Substitutions in a nanobody against thioredoxin

The target was thioredoxin, a small protein that reduces disulfide bonds. The site combined a patch of largely hydrophobic loops with a neighbouring acidic stretch.

Target sequence: MAIDKVSDQSFDQDVLKSGSPVVVDFWAEWCGPCRMVAPILDEVSEELGDKLKIVKLNVDENPETASKYGIMSIPTLLLFKDGKIASRQVGAAPKAKLVQWINTSI

Starting nanobody, numbered sequentially along the chain: DVQLVESGGGLVQPGGSLRLSCAASGFNSDDYTLGWFRQAPGKEREFIGSIIWSDGTTFYAVSEKGRFTISRDNSKNTLYLQMNSLRPEDTAVYYCAARRRRSTRLWPYWGQGTLVTVSS

Co-folded model of the target and the binder:
């Protein structure tokens, strides 16, 4: 299941105004650790189904949002609930850690 | 070491124009993206726009309404921000920032800022 892209232009509608919790994956095409996280997020998205929306934002193409939320490095995951940051996960991590982080935060 | 020094700030009347400069050094042969940010009193830092140094490609904040133009002069290693139709809400400290292309660190280099005050 492909994880949808969001942009600086769509962020408000697709993330902040979402009725479900949203995990945002801040990444770039050339970023090796970001590519290691991507398949893990695909698995998590399938396992959690409608409990969680996962999207990705390319920081090379969308510099504004990363700056607004203080993203200092990639990969970084932000969890949004009701339009506000509920938690963040900096750096790549194994699936078990990401699942635990998400489950304790939603 | 990358160094960024802003200049050109000052007091300007509403409706006026101002051009900010950012003198950049220490890039060696690496490519960078340079950007302009601002921070008004009591507000969070705000992205204005950026430029890829090698090819001149620009990005502007979604909220930007076309009053500001980013440019650069490679021969002088200088980034510019042209600001037109200034309003009191543009009062802020303006910062130049840089990011090495293809780095996992986002915006690690910052200047000290230059104050712009828009007031009658």
């Amino acid at each position: 299941m492909a994880i949808d892209k969001v942009s600086d232009q769509s962020f408000d509608q697709d993330v902040l105004k979402s009725g479900s919790p949203v995990v945002v994956d801040f990444w770039a095409e050339w970023c090796g650790p970001c590519r290691m996280v991507a398949p893990i997020l695909d698995e998590v998205s399938e396992e959690l189904g409608d409990k969680l929306k996962i999207v990705k934002l390319n920081v090379d193409e969308n510099p504004e949002t990363a700056s607004k939320y203080g993203i200092m490095s990639i990969p970084t995951l932000l969890l949004f609930k009701d339009g506000k940051i509920a938690s963040r996960q900096v750096g790549a991590a194994p699936k078990a850690k990401l699942v635990q982080w998400i489950n304790t935060s939603i | 070491d990358v160094q960024l020094v802003e200049s050109g700030g000052g007091l300007v009347q509403p409706g006026g124009s101002l051009r900010l400069s950012c003198a950049a050094s220490g890039f060696n042969s690496d490519d960078y993206t340079l950007g302009w940010f601002r921070q008004a009193p009591g507000k969070e830092r705000e992205f204005i726009g950026s430029i890829i140094w090698s090819d001149g490609t620009t990005f502007y904040a979604v909220s930007e309404k076309g009053r500001f133009t980013i440019s650069r002069d490679n021969s002088k290693n200088t980034l510019y921000l042209q600001m037109n139709s200034l309003r009191p809400e543009d009062t802020a400290v303006y910062y130049c920032a840089a990011r090495r292309r293809r780095s996992t660190r986002l915006w690690p280099y910052w200047g000290q800022g230059t104050l712009v005050t828009v007031s009658s």

At the start, the binder's CDR3 lay against the loops, where Thr104 and Leu106 made backbone hydrogen bonds with target Ile74 and Met72, respectively. Binder Phe37, Phe47, Phe59, Ala61 and Val62 covered the surface around target Pro63 and Glu64. All structures and binding effects were computed, and none was measured.

1. Per the model, changing threonine 57 to serine moved binding downward from the starting design. Neither residue at this CDR2 position touched the target consistently, and binder Leu106 even gained a contact with target Ile74, so the contacts did not explain the loss. Thr57 stayed.

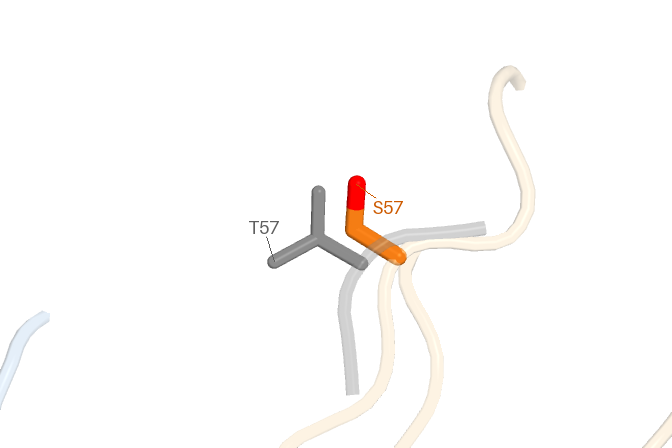
Threonine 57 to serine, with the old side chain gray and the new one orange; target residues, blue in other close-ups, were too distant to draw. Only one of the repeated predictions is pictured each time, with dashes for its possible hydrogen bonds; the description keeps to bonds found in a majority of the models.

2. Once leucine 106 to tyrosine was introduced, the predicted interaction weakened. Tyrosine kept leucine's packing against target Val59, Ile71 and Met72 and the backbone bond to Met72. It also reached Ala66 and hydrogen-bonded to the Val59 backbone. Despite those additions, a rigid ring with a polar tip may have suited this hydrophobic patch less well. Leu106 was retained.

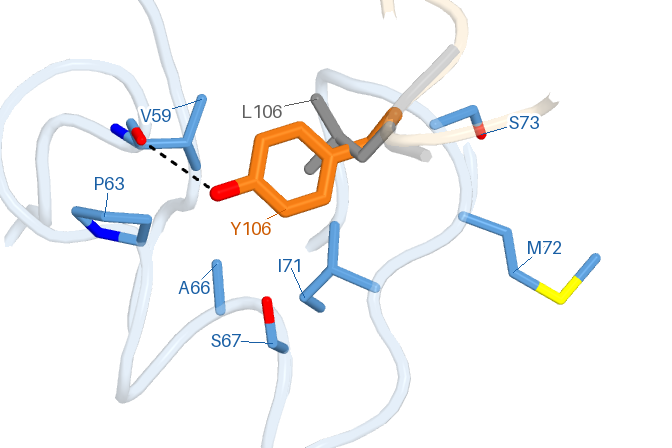
Leucine 106 to tyrosine, among target residues including Val59, Ala66, Ile71 and Met72.

3. Looked at threonine 33 to serine. Predicted call: enhanced binding. This CDR1 position had no steady contact with the target before or after losing its methyl group, which left the gain unexplained. The candidate became the running best, carrying Ser33 forward.

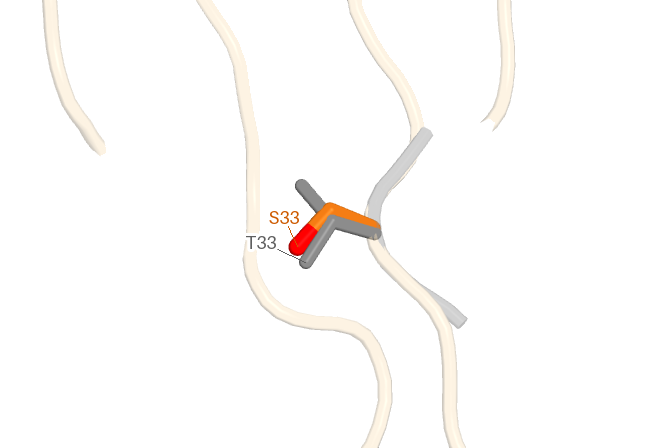
Threonine 33 to serine, with no target residue near enough to draw.

4. With leucine 106 to glutamine installed, the nanobody was predicted to be an inferior binder. Glutamine preserved the backbone bond and the contacts with target Val59, Ile71 and Met72, and added Ile74. An amide among these nonpolar side chains probably gave up water without adequate compensation. The substitution was dropped.

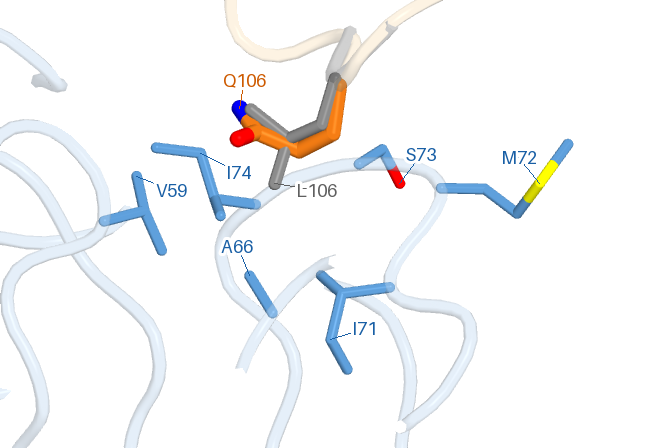
Leucine 106 to glutamine, near target Val59, Ile71, Met72 and Ile74.

5. Under serine 50 to glycine, the modelled interface became far weaker. Ser50, in CDR2, had only grazed target Pro63, yet the pose shifted without it. Binder Phe47 moved from target Pro63 and Glu64 to Ser67 and Lys68, while binder Phe37 moved from target Ser67 to Met72. Serine may have supported the surface that positioned these rings, and it was kept.

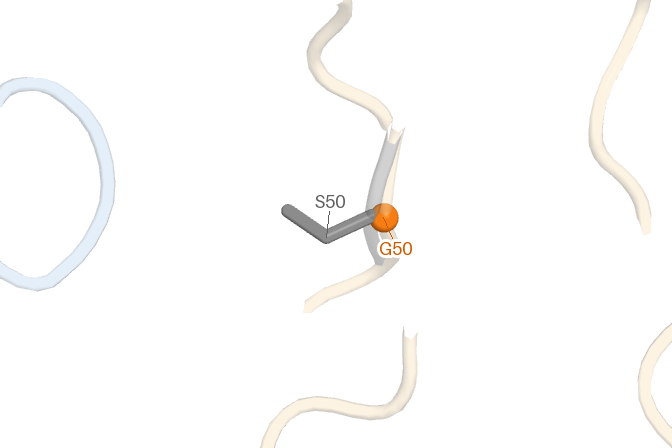
Serine 50 to glycine, with the old binder laid onto the new pose and no target residue close enough to draw.

6. After arginine 105 to leucine, computed binding moved neither up nor down relative to the running best. Both side chains merely brushed target Met72 and Ser73, suggesting that the charge here contributed little. Arg105 remained.

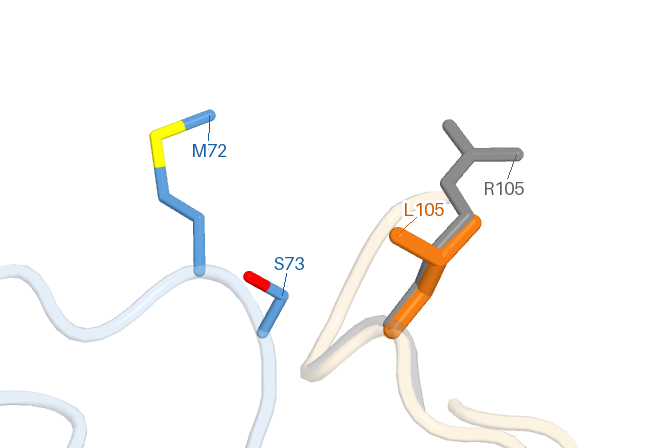
Arginine 105 to leucine, beside target Met72 and Ser73.

7. Once threonine 104 to glycine was introduced, the modelled interaction weakened. The backbone hydrogen bond with target Ile74 survived, but packing against Trp30 and Ile74 disappeared. The threonine side chain therefore seemed useful in its own right, and glycine may also have loosened the loop. Thr104 stayed.

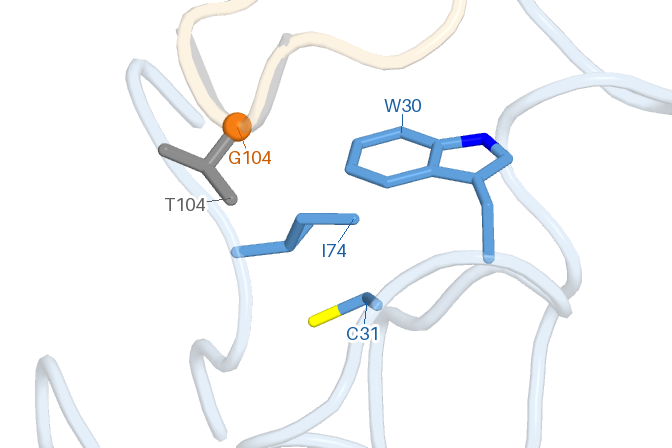
Threonine 104 to glycine, with target Trp30, Cys31 and Ile74.

8. Looked next at arginine 99 to phenylalanine, for which the prediction was enhanced binding. A salt bridge with target Asp60 gave way to packing against target Trp30, plausibly a good partner for another aromatic ring. Nearby, binder Arg101 settled against Trp30 as Arg102 and Thr104 drew back from it. Binder Thr104 gained target Pro33, Leu106 gained target Ile74, and Phe37 lost target Ser67, so the benefit may have involved the wider rearrangement. Phe99 joined the running best.

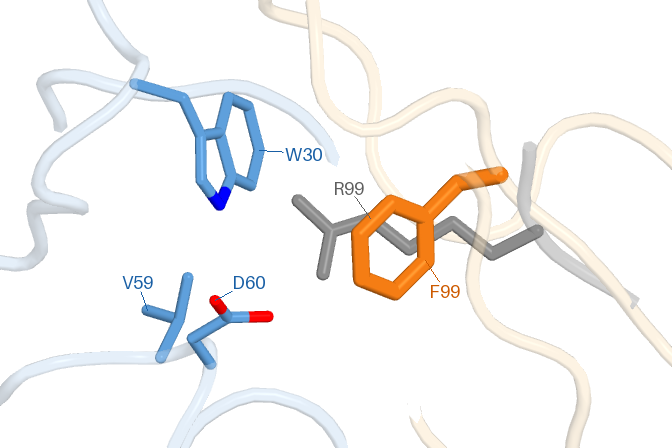
Arginine 99 to phenylalanine, with target Trp30, Val59 and Asp60.

9. With arginine 102 to lysine installed, the candidate was an equivalent binder by prediction. Arg102 now only skimmed target Trp30, and lysine did the same while keeping the positive charge. The running best was unchanged.

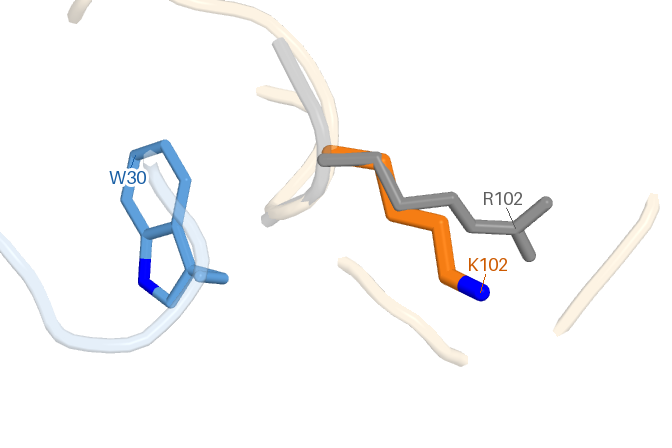
Arginine 102 to lysine, beside target Trp30.

10. Under arginine 101 to tryptophan, the predicted interface became much weaker. In the running best, Arg101 both lay against target Trp30 and formed a salt bridge with Asp60. The candidate could not be placed reliably, so its contacts were unknown, but a bulky neutral ring could not have supplied that charge pairing. Arg101 was kept.

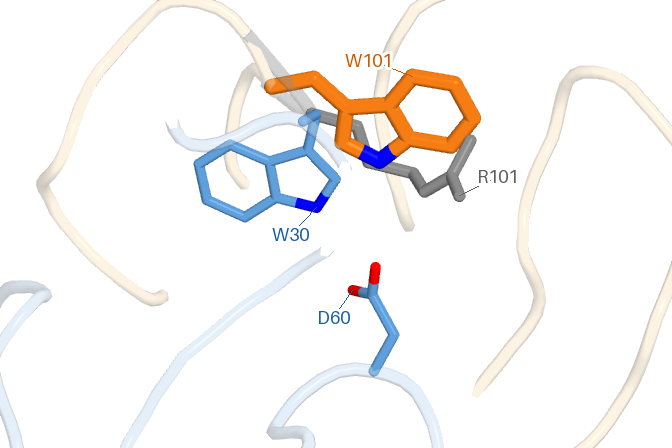
Arginine 101 to tryptophan, with target Trp30 and Asp60.

11. Per the model, phenylalanine 59 to glutamine together with serine 103 to glycine moved binding upward. In CDR2, Gln59 kept the contacts with target Glu61 and Pro63 but lost the one with Asp60. Gly103 lightly touched target Trp30, as serine had, and also Cys31. Binder Thr104 gained packing against target Ile74, and Leu106 against target Trp30. Glutamine may have suited the acidic surface, or glycine may have let CDR3 settle closer, but neither was tested alone. Both entered the running best.

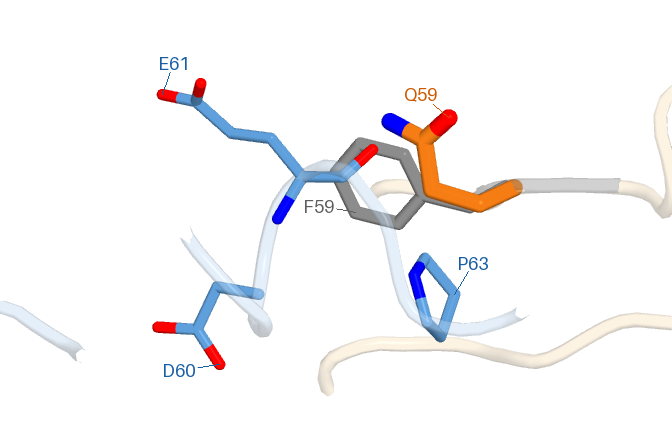
Phenylalanine 59 to glutamine, with target Asp60, Glu61 and Pro63.

12. Once arginine 102 to leucine and tryptophan 107 to histidine were introduced, the computed interaction weakened sharply, and no dependable pose emerged. Arg102 had made only glancing contact with target Trp30, and Trp107 with target Ser67, too little to explain the drop. Either might have helped shape CDR3. Both substitutions were discarded.

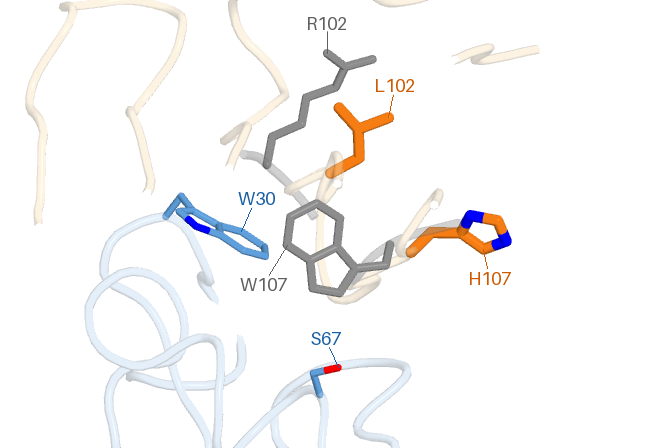
Arginine 102 to leucine and tryptophan 107 to histidine, with target Trp30 and Ser67.

13. Looked at arginine 101 to tyrosine combined with leucine 106 to methionine. Predicted call: greatly reduced binding. The pair removed the charge that met target Asp60 and altered the side chain lying against target Trp30, Val59, Ile71, Met72 and Ile74. The new pose was uncertain, and the loss could not be assigned to either substitution. Neither was kept.

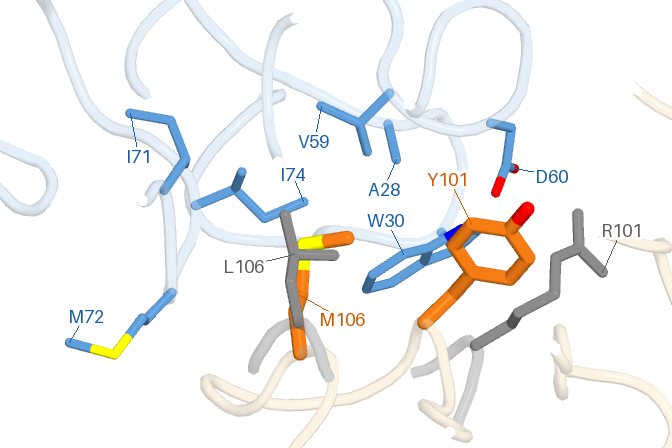
Arginine 101 to tyrosine and leucine 106 to methionine, laid onto the earlier pose near target Trp30, Val59, Asp60 and Met72.

14. With leucine 106 to alanine installed, the nanobody was expected to be a far inferior binder, and its placement became unreliable. A methyl group presumably could not fill the space leucine occupied among target Trp30, Val59, Ile71, Met72 and Ile74. Taken with tyrosine and glutamine, this suggested that size, shape and hydrophobicity all mattered here. Leu106 stayed.

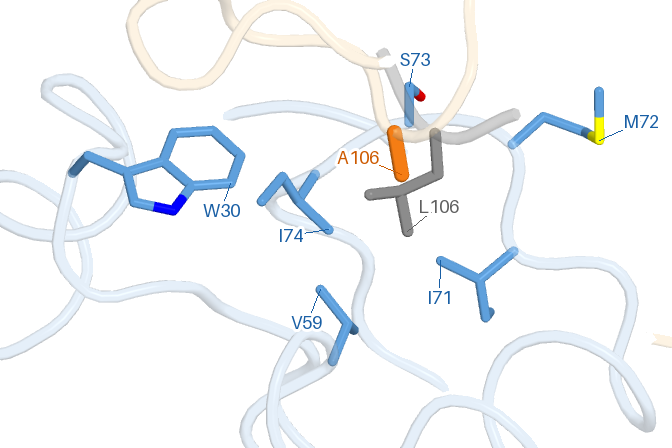
Leucine 106 to alanine, near target Trp30, Val59, Ile71, Met72 and Ile74.

15. Under arginine 101 to tryptophan, now in the design carrying Gln59 and Gly103, the modelled interface again became far weaker. No trustworthy pose replaced the one in which arginine engaged target Trp30 and Asp60. The repeat supported the inference that this dual role mattered, and the running best stood.

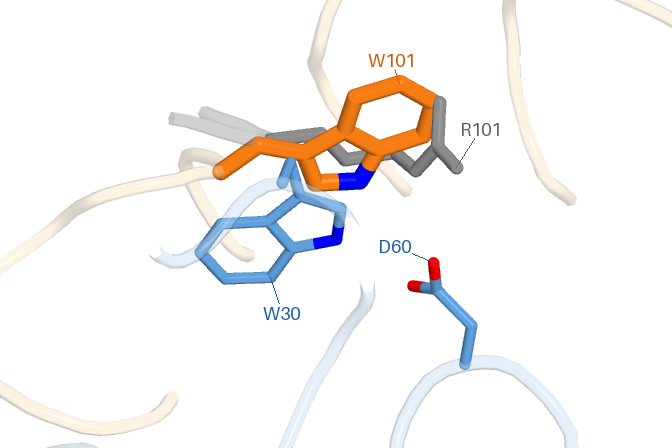
Arginine 101 to tryptophan, laid onto the earlier pose beside target Trp30 and Asp60.

16. After isoleucine 52 to lysine and glycine 103 to leucine, predicted binding moved downward relative to the running best. Lys52, in CDR2, kept isoleucine's packing against target Asp60 and added salt bridges with Asp60 and Glu61, while Leu103 only brushed target Trp30. However, binder Thr104 lost its packing against target Ile74, and Leu106 against target Trp30. Those contacts had appeared in the candidate that introduced Gly103, hinting at a role for glycine, although the two substitutions were not separated. Neither was carried forward.

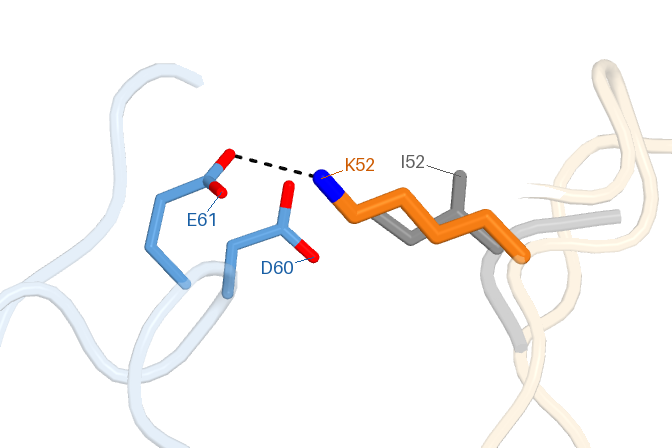
Isoleucine 52 to lysine, with target Asp60 and Glu61.

The best design overall was candidate 11, predicted to bind far better than the start. It carried threonine 33 to serine, phenylalanine 59 to glutamine, arginine 99 to phenylalanine and serine 103 to glycine.

Final sequence: DVQLVESGGGLVQPGGSLRLSCAASGFNSDDYSLGWFRQAPGKEREFIGSIIWSDGTTQYAVSEKGRFTISRDNSKNTLYLQMNSLRPEDTAVYYCAAFRRRGTRLWPYWGQGTLVTVSS

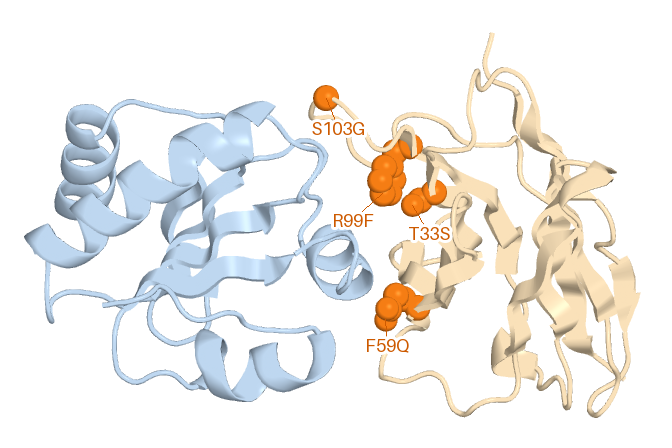
The final complex, with the target pale blue, the binder pale orange and the side chains that differ from the start as orange spheres.

Against this target, the predictions favored a CDR3 fitted closely around target Trp30 and the adjacent hydrophobic loops. On the binder, that meant an aromatic Phe99 against the tryptophan, a long, positive Arg101 that also reached target Asp60, and a branched, nonpolar Leu106. Thr104 was preferred to glycine, and both it and Leu106 bonded to the target backbone. Binder Phe37, Phe47, Ile52, Gln59, Ala61 and Val62 formed the rest of the interface, though the framework residues among them were never varied. Ser33 was favored without a direct contact, and Gln59 and Gly103 were supported only as a pair.

The predictions tolerated lysine at binder position 102 and leucine at 105. They disfavored tyrosine, glutamine or alanine at 106, tryptophan at 101, glycine at 50 or 104, serine at 57, and Leu102 combined with His107. Extra hydrogen bonds or salt bridges did not by themselves ensure better predicted binding, and preserving the fit of CDR3 appeared to matter more.